The target is a CinA family protein from Treponema phagedenis, possibly a single domain of it. Its site combines a helical patch, rich in charged and polar side chains, with a proline-containing loop. The binder is an antibody Fv. Every structure and binding outcome described here is computed rather than measured.

Target sequence: MMTNAEKVFKALKRQNKMLITAESLTGGLIAEKITEISGASDVLWGAFVVYNPEAKQKLLGISSSFLKTYGIVSEETAKKMAENALKKIGDCNKKLAYAIGITGIAGPTGGTPDTPVGTVCIGIAEKAGDTIIVKTKIEVFSGSRNEIREKAAETALSLLSKYLTEKK

Starting Fv: VH: EVQLQQPGPVLVKPGASVRMSCKASGYIYPTPKSNWVKQSHGKSLEWIGIINLFIGDAKYNQKFKGKATLTVDTSSSTAYMELNSLTSEDSAVYYCTRSPPTDFGDFTMDYWGQGTSVTVSS VL: DVVLTQTPLSLPVNIGDQASISCKSTKSLLYGNGYNYLDWYLQKPGQSPQLLIYLASNRESGVPDRFSGSGSGTDFTLKISRVEAEDLGVYYCFQRVYTKTFGSGTKLEIK

The two are predicted to dock like this:
Amino acid sequence: MMTNAEKVFKALKRQNKMLITAESLTGGLIAEKITEISGASDVLWGAFVVYNPEAKQKLLGISSSFLKTYGIVSEETAKKMAENALKKIGDCNKKLAYAIGITGIAGPTGGTPDTPVGTVCIGIAEKAGDTIIVKTKIEVFSGSRNEIREKAAETALSLLSKYLTEKK
Amino acid sequence: EVQLQQPGPVLVKPGASVRMSCKASGYIYPTPKSNWVKQSHGKSLEWIGIINLFIGDAKYNQKFKGKATLTVDTSSSTAYMELNSLTSEDSAVYYCTRSPPTDFGDFTMDYWGQGTSVTVSS
Amino acid sequence: DVVLTQTPLSLPVNIGDQASISCKSTKSLLYGNGYNYLDWYLQKPGQSPQLLIYLASNRESGVPDRFSGSGSGTDFTLKISRVEAEDLGVYYCFQRVYTKTFGSGTKLEIK
């Protein structure tokens, strides 16, 4: 059975398009899973690991006021991470069309009742001409810190795979 | 600061639906989340649900699933609540509220609209 | 399901009296991060509710220091050290660990 990374790889390869990731709690796991596949350079442009809030500001231009308003872990922030990863690269690569933004609480601490441990927000962005379309998803995963990080990366790849195959 | 504008009193017939708005005004930056609260005459307050004004997804108190539908117009940052299949038990004041952007990560309801009075009568 | 039971339901006072309102929860509101997610609201006659206390003991901006909140877990108290006329109305506790729920209310009124 194909992994979610393999499904994403094949779909991007068929479209002749590339992906960029903007990862927080996953620490690069999404990009890592793609790079396990021979030929990954055809589909993976690169990745931002924007773990600290300051990194989100400095590397992706997400203002401190935005993060205070919407929170570091939110669908709004996951959307902005994906959007700004694409915007940062601009038109220098015509194949770059997709981004994943992901932020969440891997635990074991850091949750609140409204944003418990295991909360993960995912943004899937696509360049559509001069605009960027973004879909978001929020999930609450159970498990240890590393189980949550793994589930987050797999879910992001699954969502992107479905997005890429549902384009009609 | 934030001013939450809700429409004035409405009188509706049983079985009908009503849709009410909640507009933030006097603000350059819209509030991130909006709650809805019901207050029946002589009764306590009931939390209905919350909607994310940026993304448009909503969460509901289970008691109000099927009765209330929360939506948002993200271009105007206007929140809406629709109540369907109205009965006399739906006669109440309905408040919209704000969950402020704070360093606490709090989703308190520190700012409230004036409420929309809904009266269901034949 | 969480139920917040307030006592008393009606609290007649004279201006200048101390007032104390209890809120009991059927489940602990002390979350794993060490905070109690219990807030207090006041609804003055003819007005919308206003936030007084959040996270059990923190006064909202602009709330006079005669208001204090205390308690942890399942038992919480709101105290008013010297009641003023502007303090009259209905007080509600509110929890947000579970499905958000208001208490039954306590009416603070003149004797």
């Amino acid at each position: 059975m194909m992994t979610n990374a393999e499904k994403v790889f094949k779909a991007l390869k068929r479209q002749n398009k590339m992906l960029i990731t903007a990862e927080s709690l996953t620490g690069g796991l999404i990009a890592e899973k793609i790079t396990e596949i021979s030929g990954a350079s055809d589909v993976l442009w690169g990745a931002f690991v924007v773990y600290n809030p300051e990194a989100k500001q400095k590397l992706l231009g997400i203002s401190s006021s935005f993060l205070k308003t919407y929170g570091i872990v939110s669908e709004e922030t996951a959307k902005k991470m994906a959007e700004n990863a694409l915007k940062k690269i601009g038109d220098c690569n015509k194949k770059l069309a997709y981004a994943i933004g992901i932020t969440g609480i891997a635990g074991p601490t850091g949750g609140t009742p409204d944003t418990p441990v295991g909360t993960v927000c995912i943004g899937i962005a696509e360049k559509a001409g001069d605009t960027i379309i973004v879909k978001t998803k929020i999930e609450v995963f159970s498990g240890s810190r590393n189980e949550i990080r793994e589930k987050a990366a797999e879910t992001a790849l699954s969502l992107l795979s479905k997005y890429l195959t549902e384009k009609k | 600061e934030v001013q939450l504008q809700q429409p004035g009193p409405v009188l509706v017939k049983p079985g009908a639906s009503v849709r009410m708005s909640c507009k933030a005004s006097g603000y350059i930056y819209p509030t991130p989340k909006s709650n809805w609260v019901k207050q029946s005459h002589g009764k306590s307050l009931e939390w209905i649900g919350i909607i994310n004004l940026f993304i448009g997804d909503a969460k509901y108190n289970q008691k109000f699933k099927g009765k209330a539908t929360l939506t948002v117009d993200t271009s105007s940052s206007t929140a809406y609540m629709e109540l369907n299949s109205l009965t006399s038990e739906d006669s109440a004041v309905y408040y919209c509220t704000r969950s402020p952007p704070t360093d606490f990560g709090d989703f308190t309801m520190d700012y409230w609209g004036q409420g929309t009075s809904v009266t269901v009568s034949s | 399901d969480v139920v917040l039971t307030q006592t008393p339901l009606s609290l007649p006072v004279n201006i200048g009296d101390q007032a104390s309102i209890s809120c009991k929860s059927t489940k602990s509101l002390l979350y794993g991060n060490g905070y109690n997610y219990l807030d207090w609201y006041l609804q003055k006659p003819g007005q919308s509710p206003q936030l007084l206390i959040y996270l059990a003991s923190n006064r909202e901006s602009g709330v006079p220091d005669r208001f204090s909140g205390s308690g942890s877990g399942t038992d919480f108290t709101l105290k008013i050290s010297r009641v003023e006329a502007e303090d009259l109305g209905v007080y509600y506790c509110f929890q947000r660990v579970y499905t958000k729920t208001f208490g039954s209310g306590t009416k603070l009124e003149i004797k």

Numbering runs sequentially along each chain. Antibody residues are marked heavy or light, and all others belong to the target. At the start, the heavy chain covers Lys68, Thr69, Tyr70, Glu75 and Glu76 in the helices, while light CDR-L1 and heavy Phe107 meet the loop at Thr112, Pro113 and Asp114. Each candidate is built from and compared with the incumbent, the best design so far.

Replacing light Lys100 with Gln in CDR-L3 gives a better predicted binder, which becomes the incumbent. The lysine only grazes Asp114, and the glutamine has no lasting contact. Heavy Pro101 picks up Lys68 while heavy Phe107 leaves Asp114, but these shifts do not clearly explain the gain.

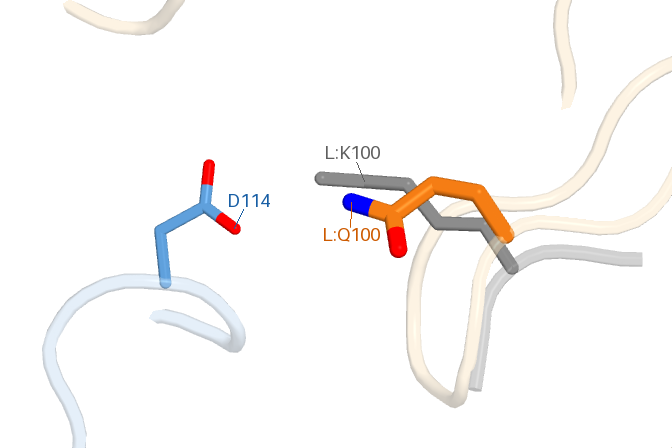
Light Lys100 to Gln beside Asp114, with the old side chain gray, the new one orange and target residues blue. Dashes in these pictures mark polar contacts in a single prediction; the description keeps to bonds found in a majority of the models.

With heavy Phe54 to Tyr and light Tyr37 to Asp, the candidate is a far poorer predicted binder. In the incumbent, the CDR-H2 phenylalanine lies against Tyr70, Glu76 and Lys79, and the CDR-L1 tyrosine against Pro113. The candidate cannot be placed reliably. Trading a ring beside proline for a charge could be costly, though either replacement may be responsible.

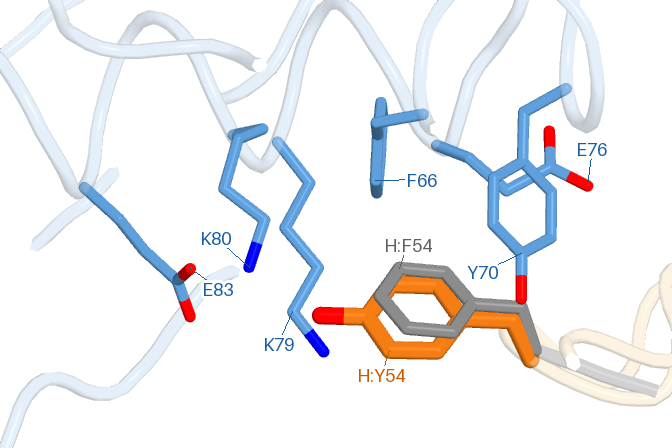
Heavy Phe54 to Tyr, overlaid on the incumbent's pose, near Tyr70, Glu76 and Lys79.

Heavy Phe54 to Val, paired with light Tyr37 to Trp, also yields a far poorer predicted binder. Its position on the target is uncertain. Valine offers the helices less surface, and tryptophan, although aromatic, may be too bulky beside Pro113.

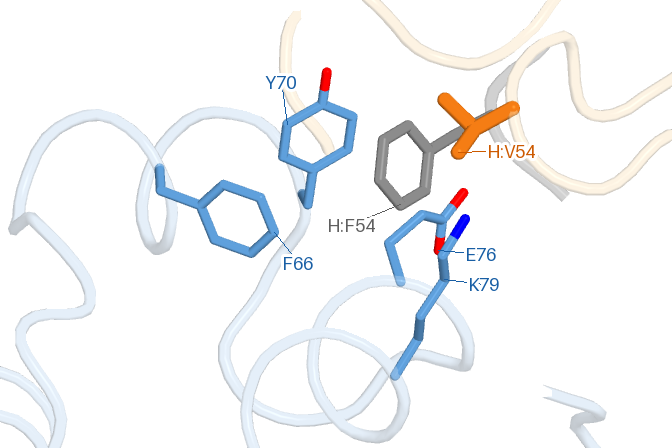
Heavy Phe54 to Val with Phe66, Tyr70, Glu76 and Lys79.

A candidate carrying heavy Ile55 to Arg and light Val97 to Met is a poorer predicted binder. The CDR-H2 isoleucine rests against Glu75 and Glu76, and arginine forms salt bridges with both. In CDR-L3, methionine firms up a marginal contact with Pro113, and light Asn33 gains a hydrogen bond to the Gly111 backbone. However, heavy Phe54 loses Tyr70, so the new interactions may come at the expense of the existing fit.

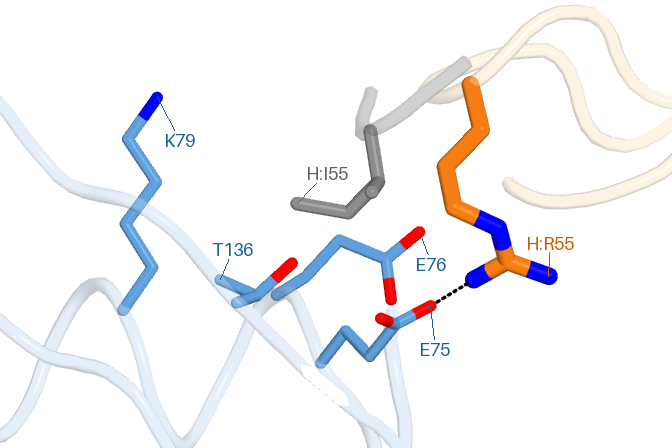
Heavy Ile55 to Arg among Glu75, Glu76, Lys79 and Thr136.

Changing both heavy Phe54 and light Tyr37 to Met makes a much poorer predicted binder, with no dependable docking geometry. Flexible chains may substitute badly for the rings against Tyr70 and Pro113. Since these positions have so far changed only together, their effects cannot be separated.

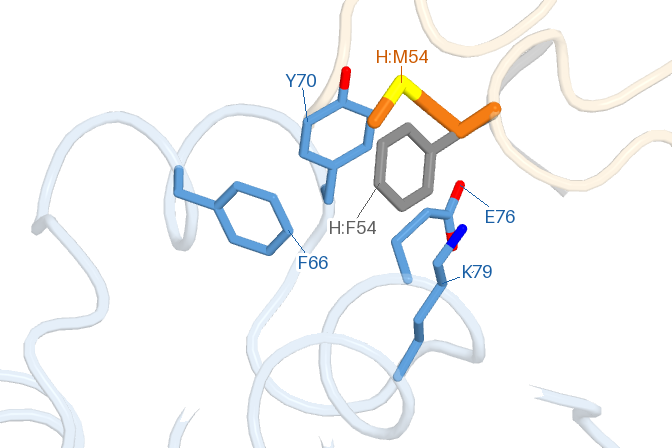
Heavy Phe54 to Met, overlaid on the incumbent's pose, near Tyr70, Glu76 and Lys79.

Heavy Pro32 to Gly with light Arg96 to Lys produces a far poorer predicted binder, whose placement is unresolved. The CDR-H1 proline contacts Thr69 and Tyr70, whereas the CDR-L3 arginine just brushes Pro113. Glycine removes both a contact surface and a backbone restraint, a plausible cause, though the lysine may contribute.

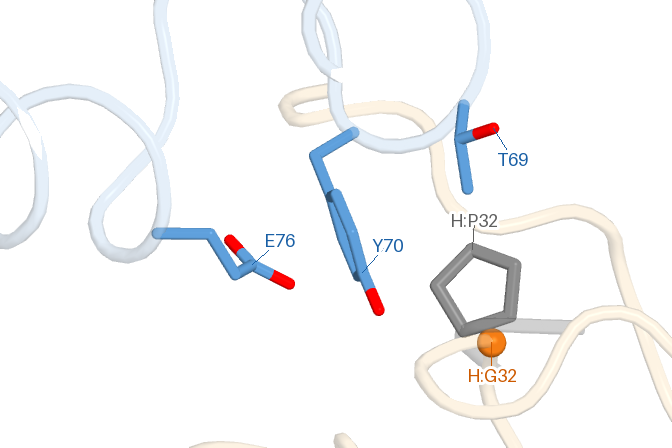
Heavy Pro32 to Gly, overlaid on the incumbent's pose, beside Thr69, Tyr70 and Glu76.

Heavy Asp57 to Arg, in CDR-H2, creates a far better predicted binder and takes over as incumbent. The aspartate holds a negative charge close to Glu75. Arginine turns that likely repulsion into a salt bridge and reaches a neighboring strand, touching Ile138 and hydrogen bonding to the Thr136 backbone. Its charge and length together appear to far outweigh the loss of heavy Pro101's contact with Lys68.

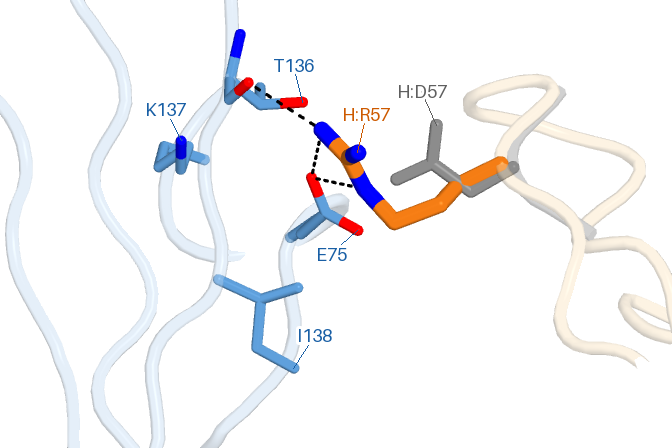
Heavy Asp57 to Arg with Glu75, Thr136, Lys137 and Ile138.

Combining heavy Phe54 to Thr with heavy Pro101 to Leu gives a better predicted binder, and both are carried forward. Threonine keeps only Glu76 of the phenylalanine's partners, while the CDR-H3 leucine adds Lys68 to the proline's contact with Thr69. A small polar residue may suit the glutamate, and leucine offers more nonpolar surface, but neither can be credited alone. A ring at heavy 54 is evidently dispensable here, which casts some suspicion on the earlier replacements of light Tyr37.

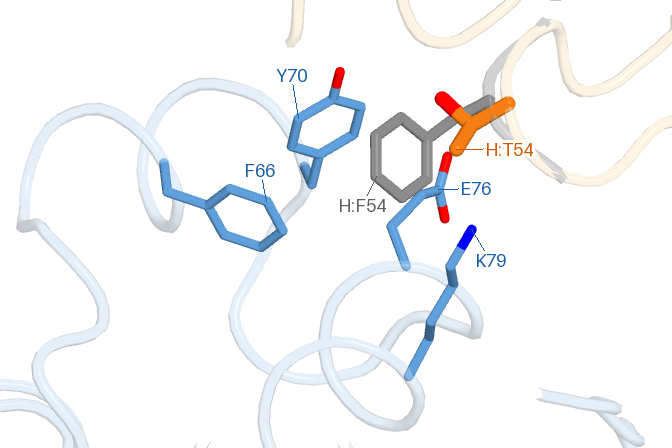
Heavy Phe54 to Thr near Phe66, Tyr70, Glu76 and Lys79.

Light Asn33 to Asp, in CDR-L1, leaves a far poorer predicted binder. Asparagine hydrogen bonds to the Gly111 backbone, whereas aspartate only skims Gly111 and Thr112. The two are nearly the same size, so the likely cause is the exchange of a hydrogen bond donor for a negative charge.

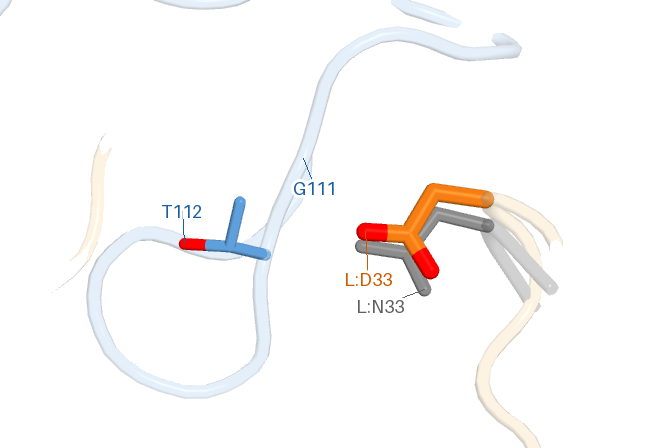
Light Asn33 to Asp beside Gly111 and Thr112.

The candidate with heavy Arg57 to Gln and light Val97 to Trp is a much poorer predicted binder, and its orientation is unreliable. Glutamine cannot form the salt bridge to Glu75 and has less reach toward Thr136 and Ile138. Tryptophan may also crowd the space near Pro113, which valine hardly meets.

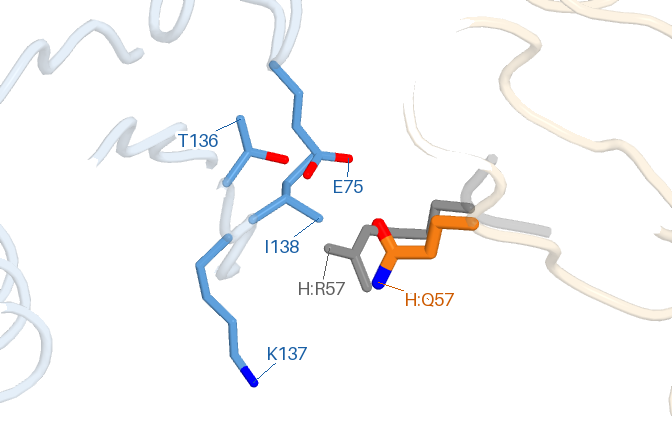
Heavy Arg57 to Gln, overlaid on the incumbent's pose, near Glu75, Thr136 and Ile138.

Putting Tyr in place of both heavy Arg57 and light Arg96 results in a far poorer predicted binder with no trustworthy placement. Tyrosine is large but has no positive charge to offer Glu75. This fits a need for arginine at heavy 57, although losing light Arg96, at the edge of Pro113, could matter too.

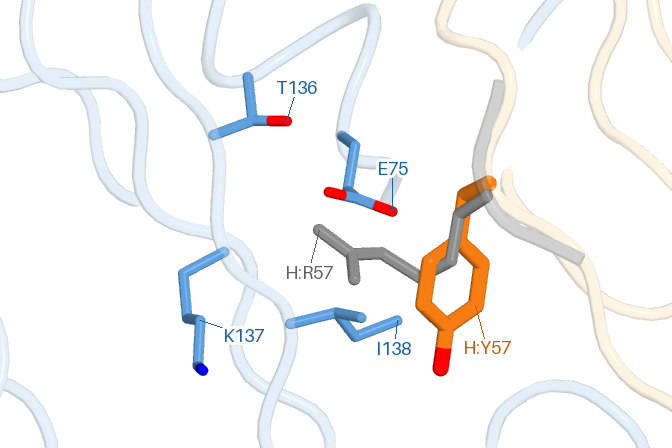
Heavy Arg57 to Tyr, overlaid on the incumbent's pose, near Glu75, Thr136 and Ile138.

Light Val97 to His is neither a better nor a poorer predicted binder to any clear degree, and the incumbent stays. Both side chains make only glancing contact with Pro113, suggesting that this position contributes little directly.

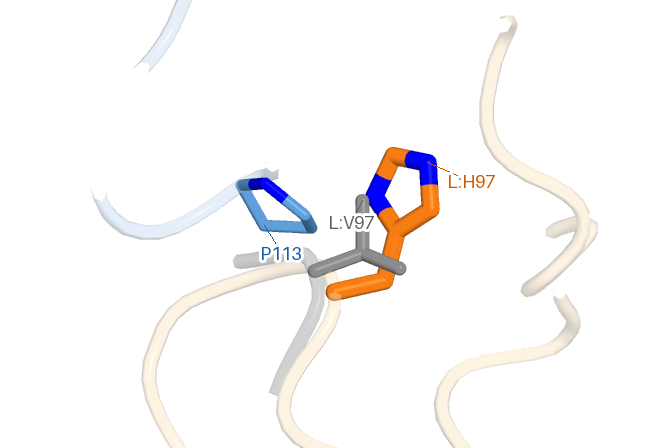
Light Val97 to His beside Pro113.

Heavy Asp103 to Glu, together with light Gln100 back to Lys, makes a better predicted binder and the new incumbent. Neither acid at heavy 103, in CDR-H3, has a persistent target contact. Where glutamine only grazes Asp114, lysine now forms a salt bridge, and heavy Phe107 returns to that aspartate, while heavy Pro30 loses Thr69. The bridge is a plausible source of the gain, but it is not isolated. Because removing this lysine helped earlier, its value seems to depend on the surrounding residues.

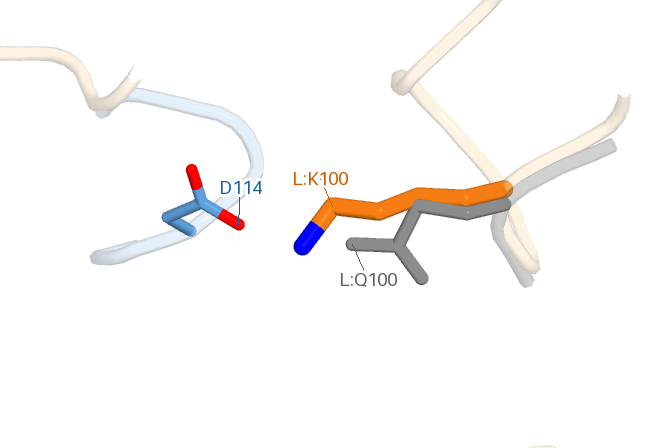
Light Gln100 to Lys beside Asp114.

Replacing heavy Thr54 with Leu and heavy Leu101 with Met gives a poorer predicted binder. The new leucine adds Phe66 and Tyr70 to the Glu76 contact. Methionine trades Thr69 for Lys68 and Gly71, with a hydrogen bond between its backbone and that of Lys68. Heavy Pro30 and heavy Thr31 also engage the helix, but heavy Pro32 loses Tyr70 and heavy Arg57 loses Ile138. The added contacts may be displacing more valuable ones.

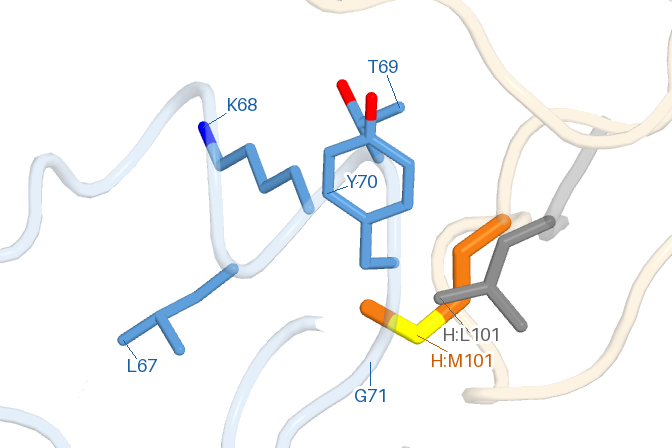
Heavy Leu101 to Met along Leu67, Lys68, Thr69, Tyr70 and Gly71.

A poorer predicted binder also results from heavy Ile55 to Thr. Isoleucine spans Glu75 and Glu76, while threonine touches only Glu75, and a new hydrogen bond from heavy Thr54 to Glu76 does not compensate. Together with the arginine candidate, this suggests that nonpolar cover of the glutamates' carbon chains serves better here than a polar partner.

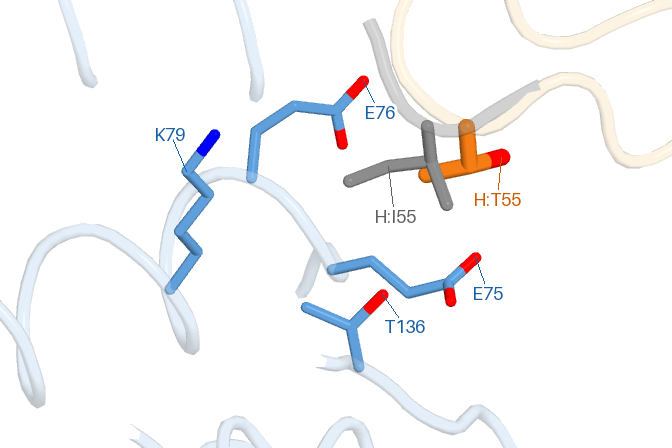
Heavy Ile55 to Thr near Glu75, Glu76, Lys79 and Thr136.

With heavy Pro32 to Asp, the Fv is a far poorer predicted binder. Proline sits against Tyr70, but aspartate finds no stable partner. Heavy Pro30, Thr31 and Leu101 meet Tyr70 instead, while heavy Thr54 loses Glu76, heavy Leu101 loses Thr69 and heavy Phe107 loses Asp114. Such widespread change suggests that the rigid proline helps seat the whole interface, consistent with the glycine candidate.

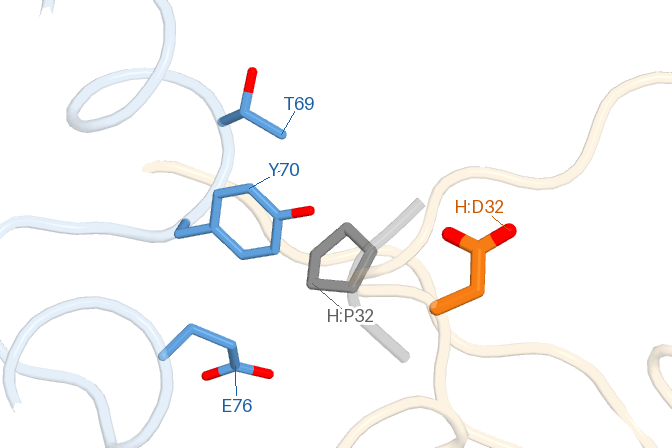
Heavy Pro32 to Asp beside Thr69, Tyr70 and Glu76.

The best design overall carries heavy Phe54 to Thr, Asp57 to Arg, Pro101 to Leu and Asp103 to Glu, with the light chain back at its starting sequence. It is a far better predicted binder than the starting Fv, and its interface is modelled with confidence.

Final Fv: VH: EVQLQQPGPVLVKPGASVRMSCKASGYIYPTPKSNWVKQSHGKSLEWIGIINLTIGRAKYNQKFKGKATLTVDTSSSTAYMELNSLTSEDSAVYYCTRSPLTEFGDFTMDYWGQGTSVTVSS VL: DVVLTQTPLSLPVNIGDQASISCKSTKSLLYGNGYNYLDWYLQKPGQSPQLLIYLASNRESGVPDRFSGSGSGTDFTLKISRVEAEDLGVYYCFQRVYTKTFGSGTKLEIK

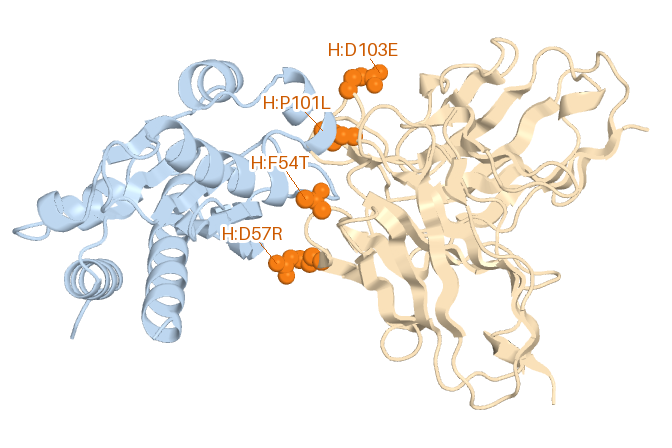
The final complex, with the target pale blue, the binder pale orange and side chains that differ from the start as orange spheres.

At the helices, the predictions favor a long, positive side chain at heavy 57, pairing with Glu75 and reaching Thr136 and Ile138. They also favor rigid proline at heavy 32 against Tyr70, and nonpolar isoleucine at heavy 55 across Glu75 and Glu76. Heavy Asn52 supplies a hydrogen bond to Glu76, and small, polar heavy Thr54 is supported in combination with heavy Leu101 against Thr69.

At the loop, they favor a neutral hydrogen bond donor at light 33 for the Gly111 backbone. Light Tyr31 and Tyr37 provide rings against Pro113, though neither is varied alone. Asp114 is met by heavy Phe107 and, in this context, the positive charge of light Lys100. The predictions argue against acids at heavy 32, heavy 57 and light 33, and against adding contacts at the cost of those made by heavy Pro32, Ile55 and Arg57.